Molybdopterin synthase catalytic subunit 1, bacterial: minibinder design notes

Target sequence: MEPVIQITREPLNREALLAAVAAPEVGGIVIFEGVVRNHARGKQIRYLEYDAYPEMAEQQIRRIVEEARQRWGAERVAVAHRLGRVEIGEASVIIVVATPHRAEAFEACRYIIDTLKTTVPIWKKEVSLDGEAWVEG

Starting binder sequence: GALVKVFRPKKLQSFWMDLFLSLKELDESKGEIKEAILTFYLPLSKEEDAEYIKEMIKQLLKQKGYKEFKVDVERKSENEFKFSVVVKKKEEV

Predicted structure:
């Protein structure tokens, strides 16, 4: 199946992403959600603002997912990343990996999020009580 | 005049952020600043990866509406490439 890759300014929809990878042959589903916390790097966070090169980010995420498919046979993957203002407690990224057996789902999901956070052109502004600063996503 | 910067990002994500902020500064600059001259030292070992990034930079600049730019890449060591990006400020509309 084609992976679902979504870069959007709208709130992320976990249930829609789960439904997109559902299949009778799936026996393991791993979900990673990156959720905005109320503190970071010693500061109290009011909210995060995500920015990106959206077209390039989608292209790079698609390559990462293809790499995971080649390595672990992860055929059913959904990745969504939010841009713009994200409130405390809201998800900025959701990754869903659905595989016949659990081991590949864990491995692929970990690879996707780790590689996304080091390579993909998505970054954020941390808006705190003391000011604001741009940091890696 | 020119906006001149040198970066040594440890990750590709940091590289993309540094490029983004530099282009933003160029576009927002006043007075006689007419171009940016940006140097990035990236921790890459394969020429294929360096060429891929070079093409991605060119595509990004075109997509963002920059008309005049030059992107060059040069291996500096077994695990380092120097990227030189020269980009002219956009014409005012």
């Amino acid at each position: 199946m084609e992976p679902v890759i979504q870069i959007t300014r709208e709130p992320l929809n976990r249930e829609a992403l789960l439904a997109a990878v559902a299949a009778p042959e799936v026996g393991g589903i791993v979900i990673f959600e990156g959720v905005v916390r109320n503190h970071a790097r010693g500061k109290q966070i009011r909210y995060l603002e995500y920015d990106a090169y959206p077209e390039m980010a989608e292209q790079q995420i698609r390559r990462i997912v293809e790499e995971a498919r080649q390595r672990w046979g992860a055929e059913r993957v959904a990745v969504a990343h939010r841009l713009g203002r994200v409130e405390i407690g809201e998800a900025s990224v959701i990754i869903v990996v659905a595989t016949p057996h659990r081991a590949e789902a864990f491995e692929a999901c970990r690879y996707i999020i780790d590689t996304l956070k080091t390579t993909v052109p998505i970054w954020k502004k941390e808006v705190s009580l003391d000011g604001e600063a741009w940091v890696e996503g | 005049g020119a906006l001149v910067k040198v970066f040594r990002p440890k990750k590709l994500q940091s590289f993309w952020m540094d490029l983004f902020l530099s282009l933003k500064e160029l576009d927002e600059s006043k007075g006689e600043i007419k171009e940016a001259i940006l140097t990035f030292y990236l921790p890459l070992s394969k020429e294929e990866d360096a060429e891929y990034i070079k093409e991605m930079i060119k595509q990004l600049l075109k997509q963002k509406g920059y008309k005049e730019f030059k992107v060059d890449v040069e291996r500096k060591s077994e695990n380092e490439f120097k990227f030189s990006v020269v980009v002219k400020k956009k014409e005012e509309v």

Every binding effect described on this page is a computed prediction, as are the structures behind it; none of it has been measured.

The first mutant puts phenylalanine in place of Trp16 in the starting design, which serves as the first working design. Trp16 sits on the binder's first helix, where its broad side chain rests against Met56 and Pro121 of the target. When phenylalanine in place of Trp16 is introduced into the working design, predicted binding to the target declines. The mutation is dropped and Trp16 stays. The new side chain has no position that the model places with confidence, so its contacts can't be read in detail. A likely reason is size: phenylalanine is aromatic too, but offers less surface to cover a greasy patch.

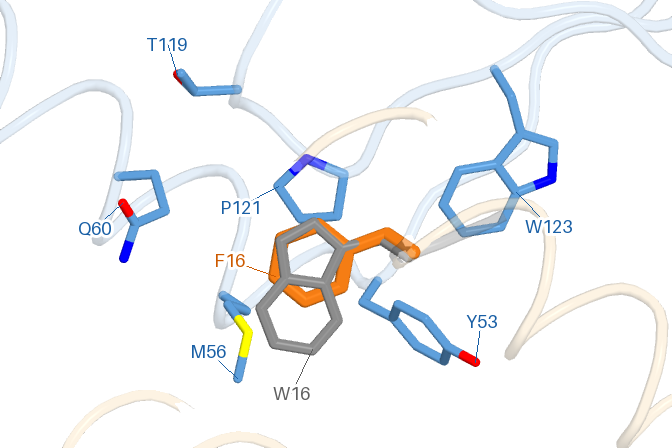
Close-up of phenylalanine in place of Trp16, with the old side chain in gray, the new one in orange and target residues Tyr53, Met56, Gln60, Thr119, Pro121 and Trp123 in blue. Only one of the repeated predictions is pictured each time, with dashes for its possible hydrogen bonds; the description keeps to bonds found in a majority of the models.

The next mutant has phenylalanine in place of Met17, the neighboring residue on the first helix. Met17 lies against Trp123, Trp134 and Val135 of the target, a strongly hydrophobic surface. With phenylalanine in place of Met17, the binder is predicted to hold the target more firmly, and the mutation is carried forward. Phe17 keeps all three contacts and also reaches target Glu136. The gain comes despite losses nearby: binder Lys11 no longer touches target Glu136, and the side chain of binder Gln13 gives up its hydrogen bonds to the backbone of target Leu116 and Lys117. The flat aromatic ring probably suits a surface lined with tryptophans.

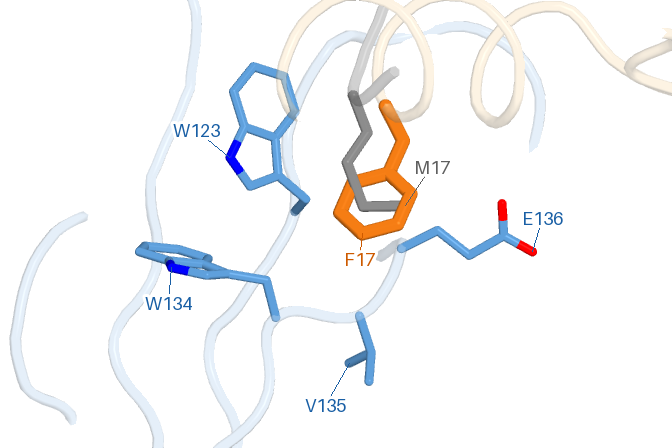
Close-up of phenylalanine in place of Met17, with target residues Trp123, Trp134, Val135 and Glu136.

Two mutations come together in the next mutant: tyrosine in place of Phe17 and glutamine in place of Met56. Phe17 has the contacts just described, while binder Met56, on the second helix, lies against the target's own Met56. With tyrosine in place of Phe17 and glutamine in place of Met56, this binder is predicted to grip the target far worse, and neither mutation is kept. Neither new side chain is placed with confidence. Both mutations add polarity where the old residues meet mostly hydrophobic neighbors, which may be the trouble, but the pair can't show which one does the damage.

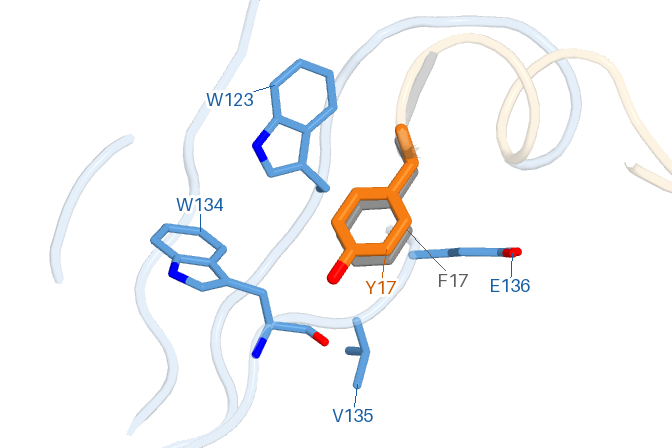
Close-up of tyrosine in place of Phe17, with target residues Trp123, Trp134, Val135 and Glu136.

Next is asparagine in place of Lys11, in the loop just before the first helix. In the starting design Lys11 pairs its positive charge with target Glu136, but in the working design it only rests against target Thr118. The interaction made by the asparagine mutant is predicted to gain strength over the working design, so Asn11 is carried forward. Asn11 still rests against Thr118, and elsewhere binder Tyr52 picks up a hydrogen bond to target Gln60. These contacts give only a thin explanation. One possibility is that a long charged chain without a partner is little loss when a shorter, neutral one replaces it.

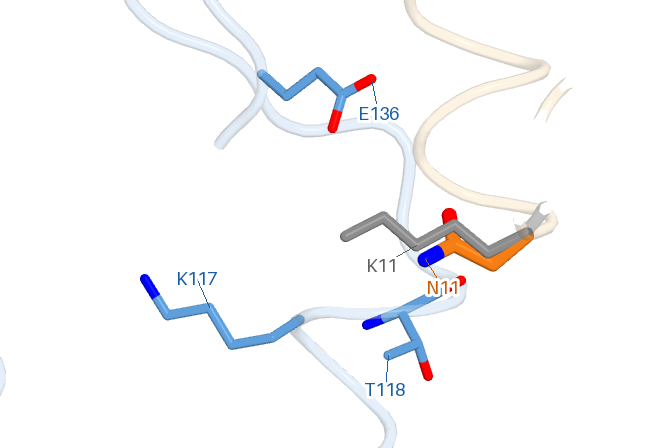
Close-up of asparagine in place of Lys11, with target residues Lys117, Thr118 and Glu136.

The next mutant combines methionine in place of Gln13 with tyrosine in place of Lys64. Gln13, on the first helix, touches target Lys117, Thr118 and Thr119, shares a backbone-to-backbone hydrogen bond with Thr118, and uses its side chain to hydrogen-bond the backbone of target Ile122. Lys64, on the second helix, lies against target Tyr53. The sequence containing both mutations is predicted to bind the target more loosely, and both are dropped. Met13 keeps the backbone bond and touches Thr118, Thr119, Ile122, Trp123 and Glu136 of the target, while Tyr64 stays against Tyr53. Binder Met56 also loses its contact with target Gln60. Methionine can't replace the hydrogen bond made by glutamine's side chain, which may contribute, though the share of each mutation is unknown.

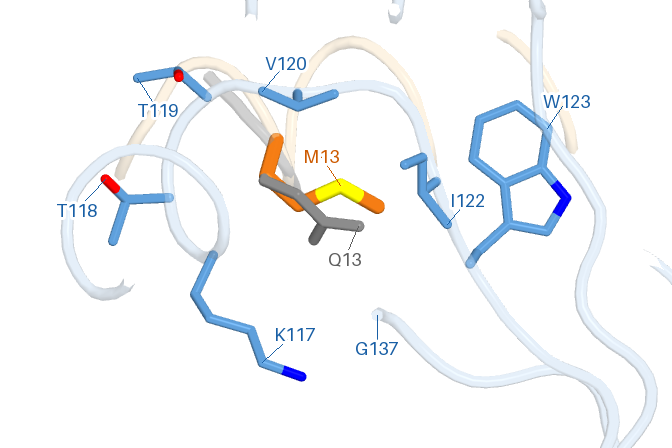
Close-up of methionine in place of Gln13, with target residues Lys117, Thr118, Thr119, Val120, Ile122, Trp123 and Gly137.

Position 13 changes again in the next mutant, with serine in place of Gln13 alongside glutamate in place of Tyr52. Gln13 has the contacts given above. Tyr52, on the second helix, hydrogen-bonds target Gln60 and lies against target Arg63. For the mutant carrying both, the predicted affinity goes up, and both mutations join the working design. Ser13 keeps the backbone bond to Thr118 and its contacts with Thr118 and Thr119, and its side chain now hydrogen-bonds the backbone of target Val120. Glu52 forms a salt bridge with Arg63, as expected of opposite charges. Either change could account for the gain, and this mutant doesn't separate them.

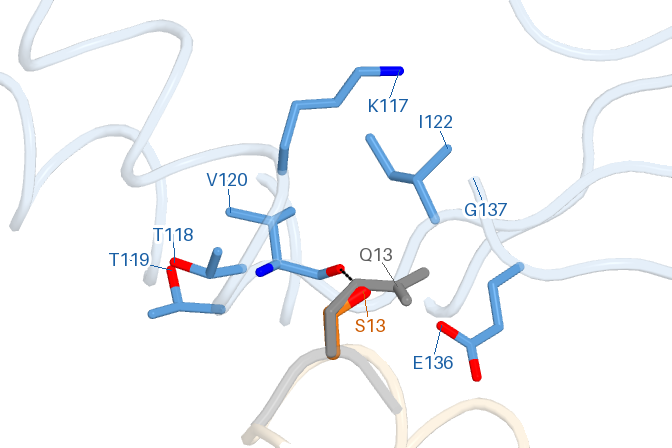
Close-up of serine in place of Gln13, with target residues Lys117, Thr118, Thr119, Val120, Ile122, Glu136 and Gly137.

The next mutation is isoleucine in place of Leu60 on the second helix, where the leucine covers target Tyr53 and Met56. When isoleucine in place of Leu60 is introduced into the working design, predicted binding to the target holds steady, and Leu60 is retained. Ile60 touches the same two residues. Around it, the side chain of Ser13 trades its hydrogen bond to the Val120 backbone for one to the Lys117 backbone, binder Gln59 comes up against target Met56, and Trp16 leaves that residue. The two side chains are equal in size and equally hydrophobic, which probably explains the tie.

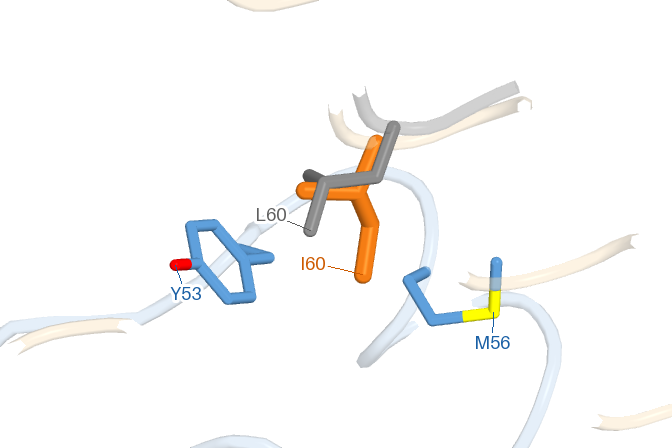
Close-up of isoleucine in place of Leu60, with target residues Tyr53 and Met56.

Threonine in place of Ser13 follows. Ser13 sits close to target Thr118 and Thr119, with its backbone bonded to Thr118 and its side chain to the backbone of Val120. With threonine in place of Ser13, the binder is predicted to hold the target less firmly, so serine stays. On paper Thr13 looks richer: its side chain is modelled with hydrogen bonds to the backbone of Lys117, Thr118, Thr119 and Val120, and the backbone bond to Thr118 survives. The contacts therefore don't explain the loss. The extra methyl group may be a poor fit in a tight spot, but that is only a guess.

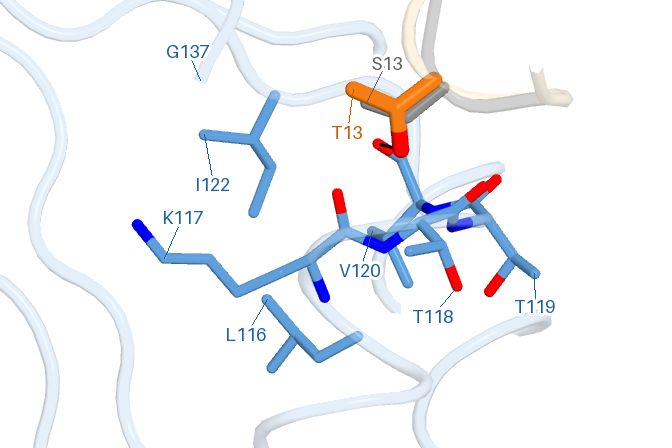
Close-up of threonine in place of Ser13, with target residues Leu116, Lys117, Thr118, Thr119, Val120, Ile122 and Gly137.

In the next mutant, glutamine takes the place of Lys64, whose side chain lies against target Tyr53 from the second helix. With glutamine in place of Lys64, this binder is predicted to grip the target about the same, and the lysine is kept. Gln64 still touches Tyr53. Binder Phe20 gains a contact with Tyr53 and binder Gln59 one with target Met56, while binder Met56 loses target Gln60. The positive charge seems to matter little here, since a neutral chain of similar reach fills the same place.

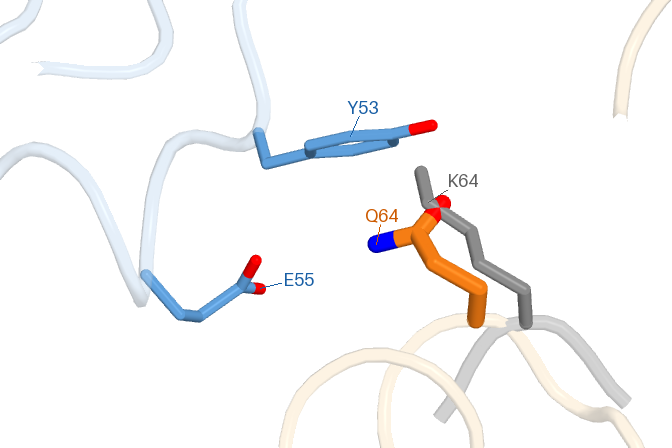
Close-up of glutamine in place of Lys64, with target residues Tyr53 and Glu55.

Glutamine in place of Glu52 tests the salt bridge to target Arg63 directly, because it removes the charge and leaves the size almost unchanged. The interaction made by the glutamine mutant is predicted to keep the strength of the working design, and Glu52 is retained. Gln52 makes no lasting contact with the target, so the salt bridge is gone at no visible cost. A likely reading is that this charge pair adds little to the predicted binding.

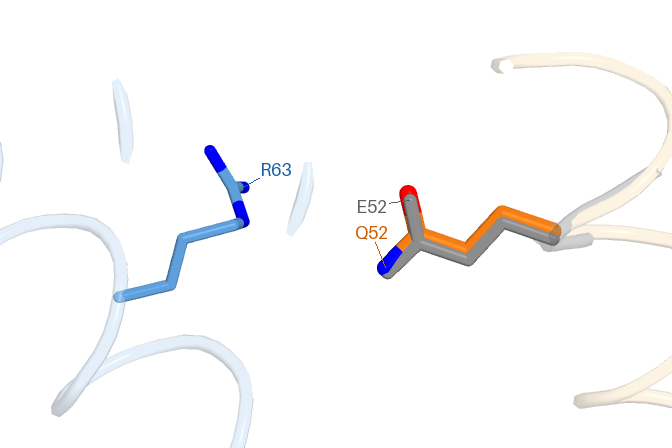
Close-up of glutamine in place of Glu52, with target residue Arg63.

The next mutant returns glutamine in place of Ser13 and adds phenylalanine in place of Trp16. Ser13 has its usual contacts with Thr118, Thr119 and the Val120 backbone. Trp16 now touches Tyr53, Met56 and Pro121 of the target, and its side chain also hydrogen-bonds the backbone of Thr119. The sequence containing both mutations is predicted to bind the target more loosely, and neither is kept. Gln13 regains Lys117 and the hydrogen bond to the Ile122 backbone, and keeps the backbone bond to Thr118. Phe16 holds the same three neighbors but loses the bond to Thr119, which a plain phenyl ring can't make. That loss may weigh here, though the two mutations are not separated.

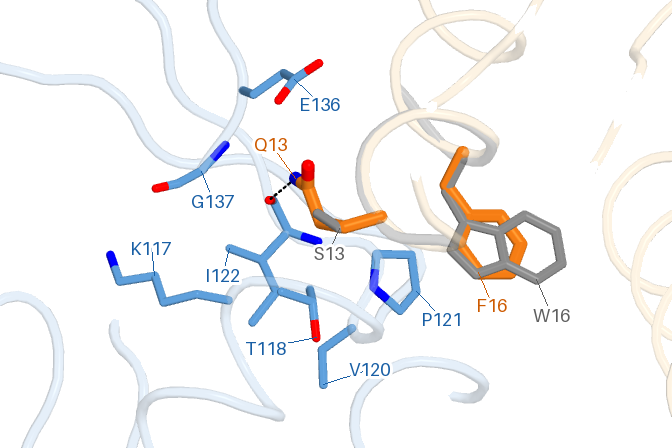
Close-up of glutamine in place of Ser13 and phenylalanine in place of Trp16, with target residues Lys117, Thr118, Val120, Pro121, Ile122, Glu136 and Gly137.

Phenylalanine in place of Trp16 appears again, this time with glutamate in place of Gln59. Trp16 has the contacts just listed, and Gln59, on the second helix, has no lasting contact with the target. For this mutant the predicted affinity goes down, and the working design is unchanged. Phe16 again keeps Tyr53, Met56 and Pro121 but not the hydrogen bond to Thr119, while Glu59 touches the target no more than Gln59 does. The smaller, non-bonding ring is the likelier cause, although a new negative charge could also have an effect.

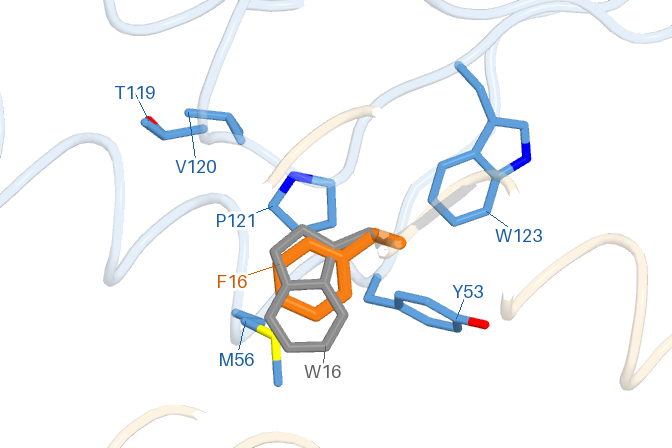
Close-up of phenylalanine in place of Trp16, with target residues Tyr53, Met56, Thr119, Val120, Pro121 and Trp123.

The next mutant pairs threonine in place of Leu12 with lysine in place of Met56. Leu12, on the first helix, lies against target Thr119 and shares a backbone-to-backbone hydrogen bond with Thr118. Binder Met56 covers target Met56 and Gln60. When both mutations are introduced into the working design, predicted binding to the target declines, and both are dropped. Thr12 has no lasting contact with the target. Lys56 still touches target Met56, but its positive charge sits near that of target Arg63, where like charges should repel. Either change could be to blame.

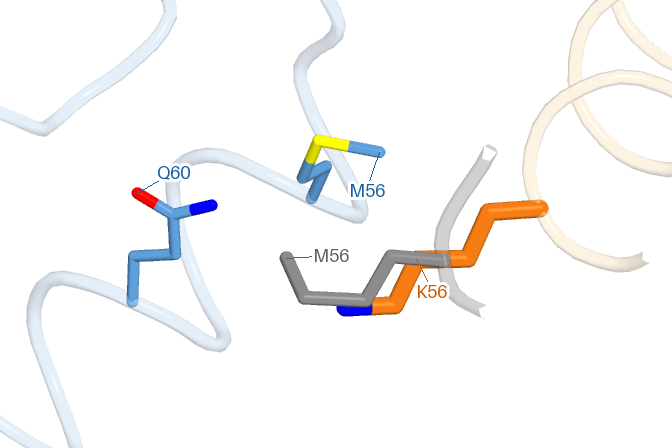
Close-up of lysine in place of Met56, with target residues Met56 and Gln60.

Leucine in place of Phe17 comes next, at the spot facing target Trp123, Trp134, Val135 and Glu136. With leucine in place of Phe17, the binder is predicted to hold the target just as firmly, and Phe17 remains. Leu17 touches the same four residues. Binder Lys10 gains a salt bridge with Glu136, and the side chain of Ser13 shifts its hydrogen bond from the Val120 backbone to that of Lys117. Hydrophobic bulk seems to be enough here, without an aromatic ring.

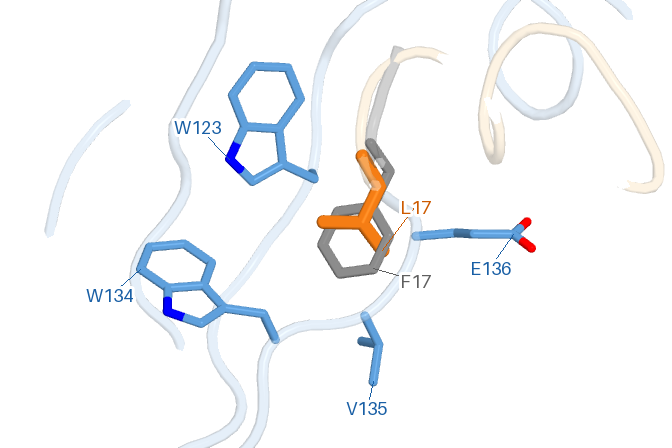
Close-up of leucine in place of Phe17, with target residues Trp123, Trp134, Val135 and Glu136.

Isoleucine in place of Ser13 puts a larger, purely hydrophobic side chain among Thr118, Thr119 and the Val120 backbone. With isoleucine in place of Ser13, this binder is predicted to grip the target far worse, and serine stays. Ile13 moves onto target Val120 and Pro121. The backbone bonds from residues 12 and 13 to Thr118 both disappear, as do the contacts of Asn11 with Thr118 and Leu12 with Thr119. New contacts from Trp16 to Trp123 and from binder Lys24 to Trp134 don't make up for this. Isoleucine is bulkier than serine and can't hydrogen-bond through its side chain, which probably unsettles this stretch.

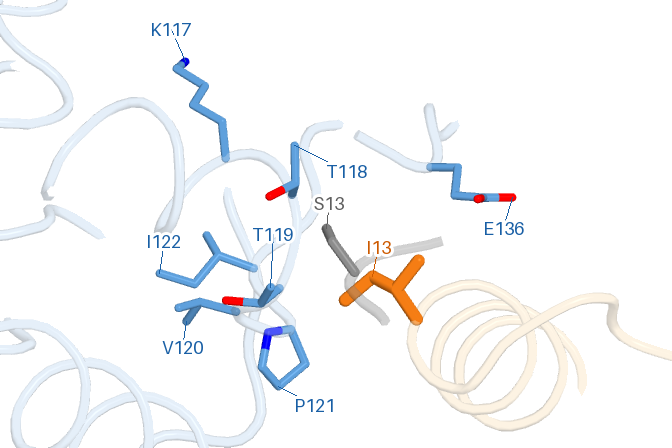
Close-up of isoleucine in place of Ser13, with target residues Lys117, Thr118, Thr119, Val120, Pro121, Ile122 and Glu136.

Threonine in place of Leu12 now stands alone, replacing the leucine that touches Thr119 and shares the backbone bond with Thr118. The interaction made by the threonine mutant is predicted to lose much of its strength against the working design, and Leu12 is kept. Thr12 again has no lasting contact with the target, and the backbone bond is gone. Threonine is smaller and more polar than leucine, so it probably anchors this part of the helix less well.

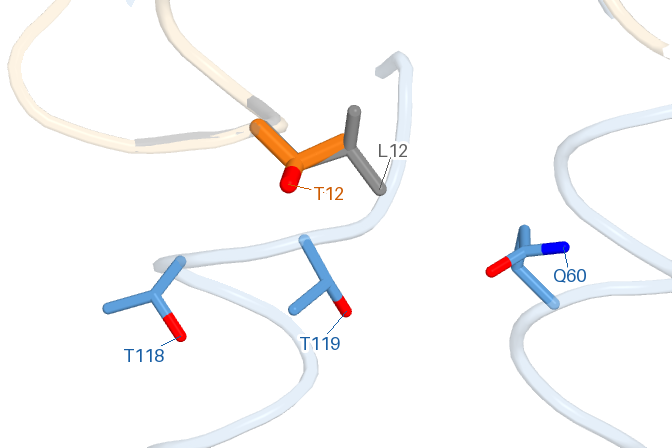
Close-up of threonine in place of Leu12, with target residues Gln60, Thr118 and Thr119.

The best design overall is therefore the one with Asn11, Ser13, Phe17 and Glu52, and its predicted binding is far better than that of the starting design.

Final binder sequence: GALVKVFRPKNLSSFWFDLFLSLKELDESKGEIKEAILTFYLPLSKEEDAEEIKEMIKQLLKQKGYKEFKVDVERKSENEFKFSVVVKKKEEV

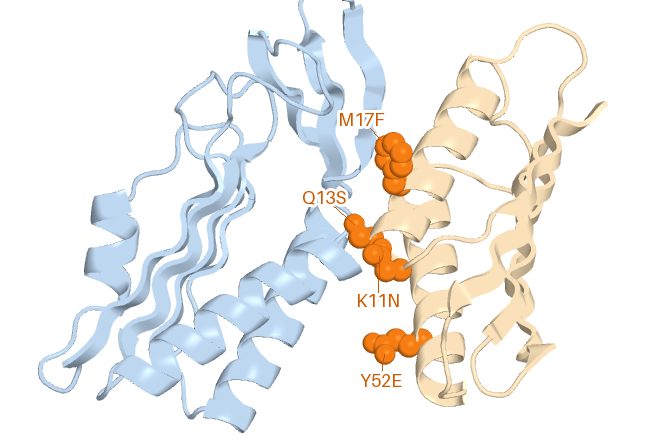
The whole final complex, with the target in pale blue, the binder in pale orange and the side chains that differ from the start as orange spheres.

For this target, the predictions favor a binder whose first helix carries most of the interface. Position 12 wants a hydrophobic side chain such as leucine beside target Thr118 and Thr119; threonine there is costly even alone. Position 13 favors small, polar serine. Threonine and isoleucine each do worse by themselves, so neither added bulk nor extra hydrogen bonds guarantee a gain, while the evidence against methionine and glutamine comes from paired mutations. Position 16 wants tryptophan over target Tyr53, Met56 and Pro121, since phenylalanine is worse alone and in both pairs that include it. Position 17 wants a sizable hydrophobic side chain against target Trp123, Trp134 and Val135: phenylalanine beats methionine, leucine matches phenylalanine, and tyrosine looks risky, though it was tried only with a second change.

The second helix seems more forgiving. Leucine or isoleucine serves equally well at position 60 against target Tyr53 and Met56, and lysine or glutamine at position 64. A negative charge at position 52 can pair with target Arg63, but neutral glutamine does as well. Methionine is the safer choice at position 56, because glutamine and lysine appear only in weaker pairs. In the loop, asparagine is favored over lysine at position 11, for reasons the contacts leave mostly open. Above all, the predictions advise against disturbing the backbone bonds to Thr118 or trimming the hydrophobic side chains of the first helix.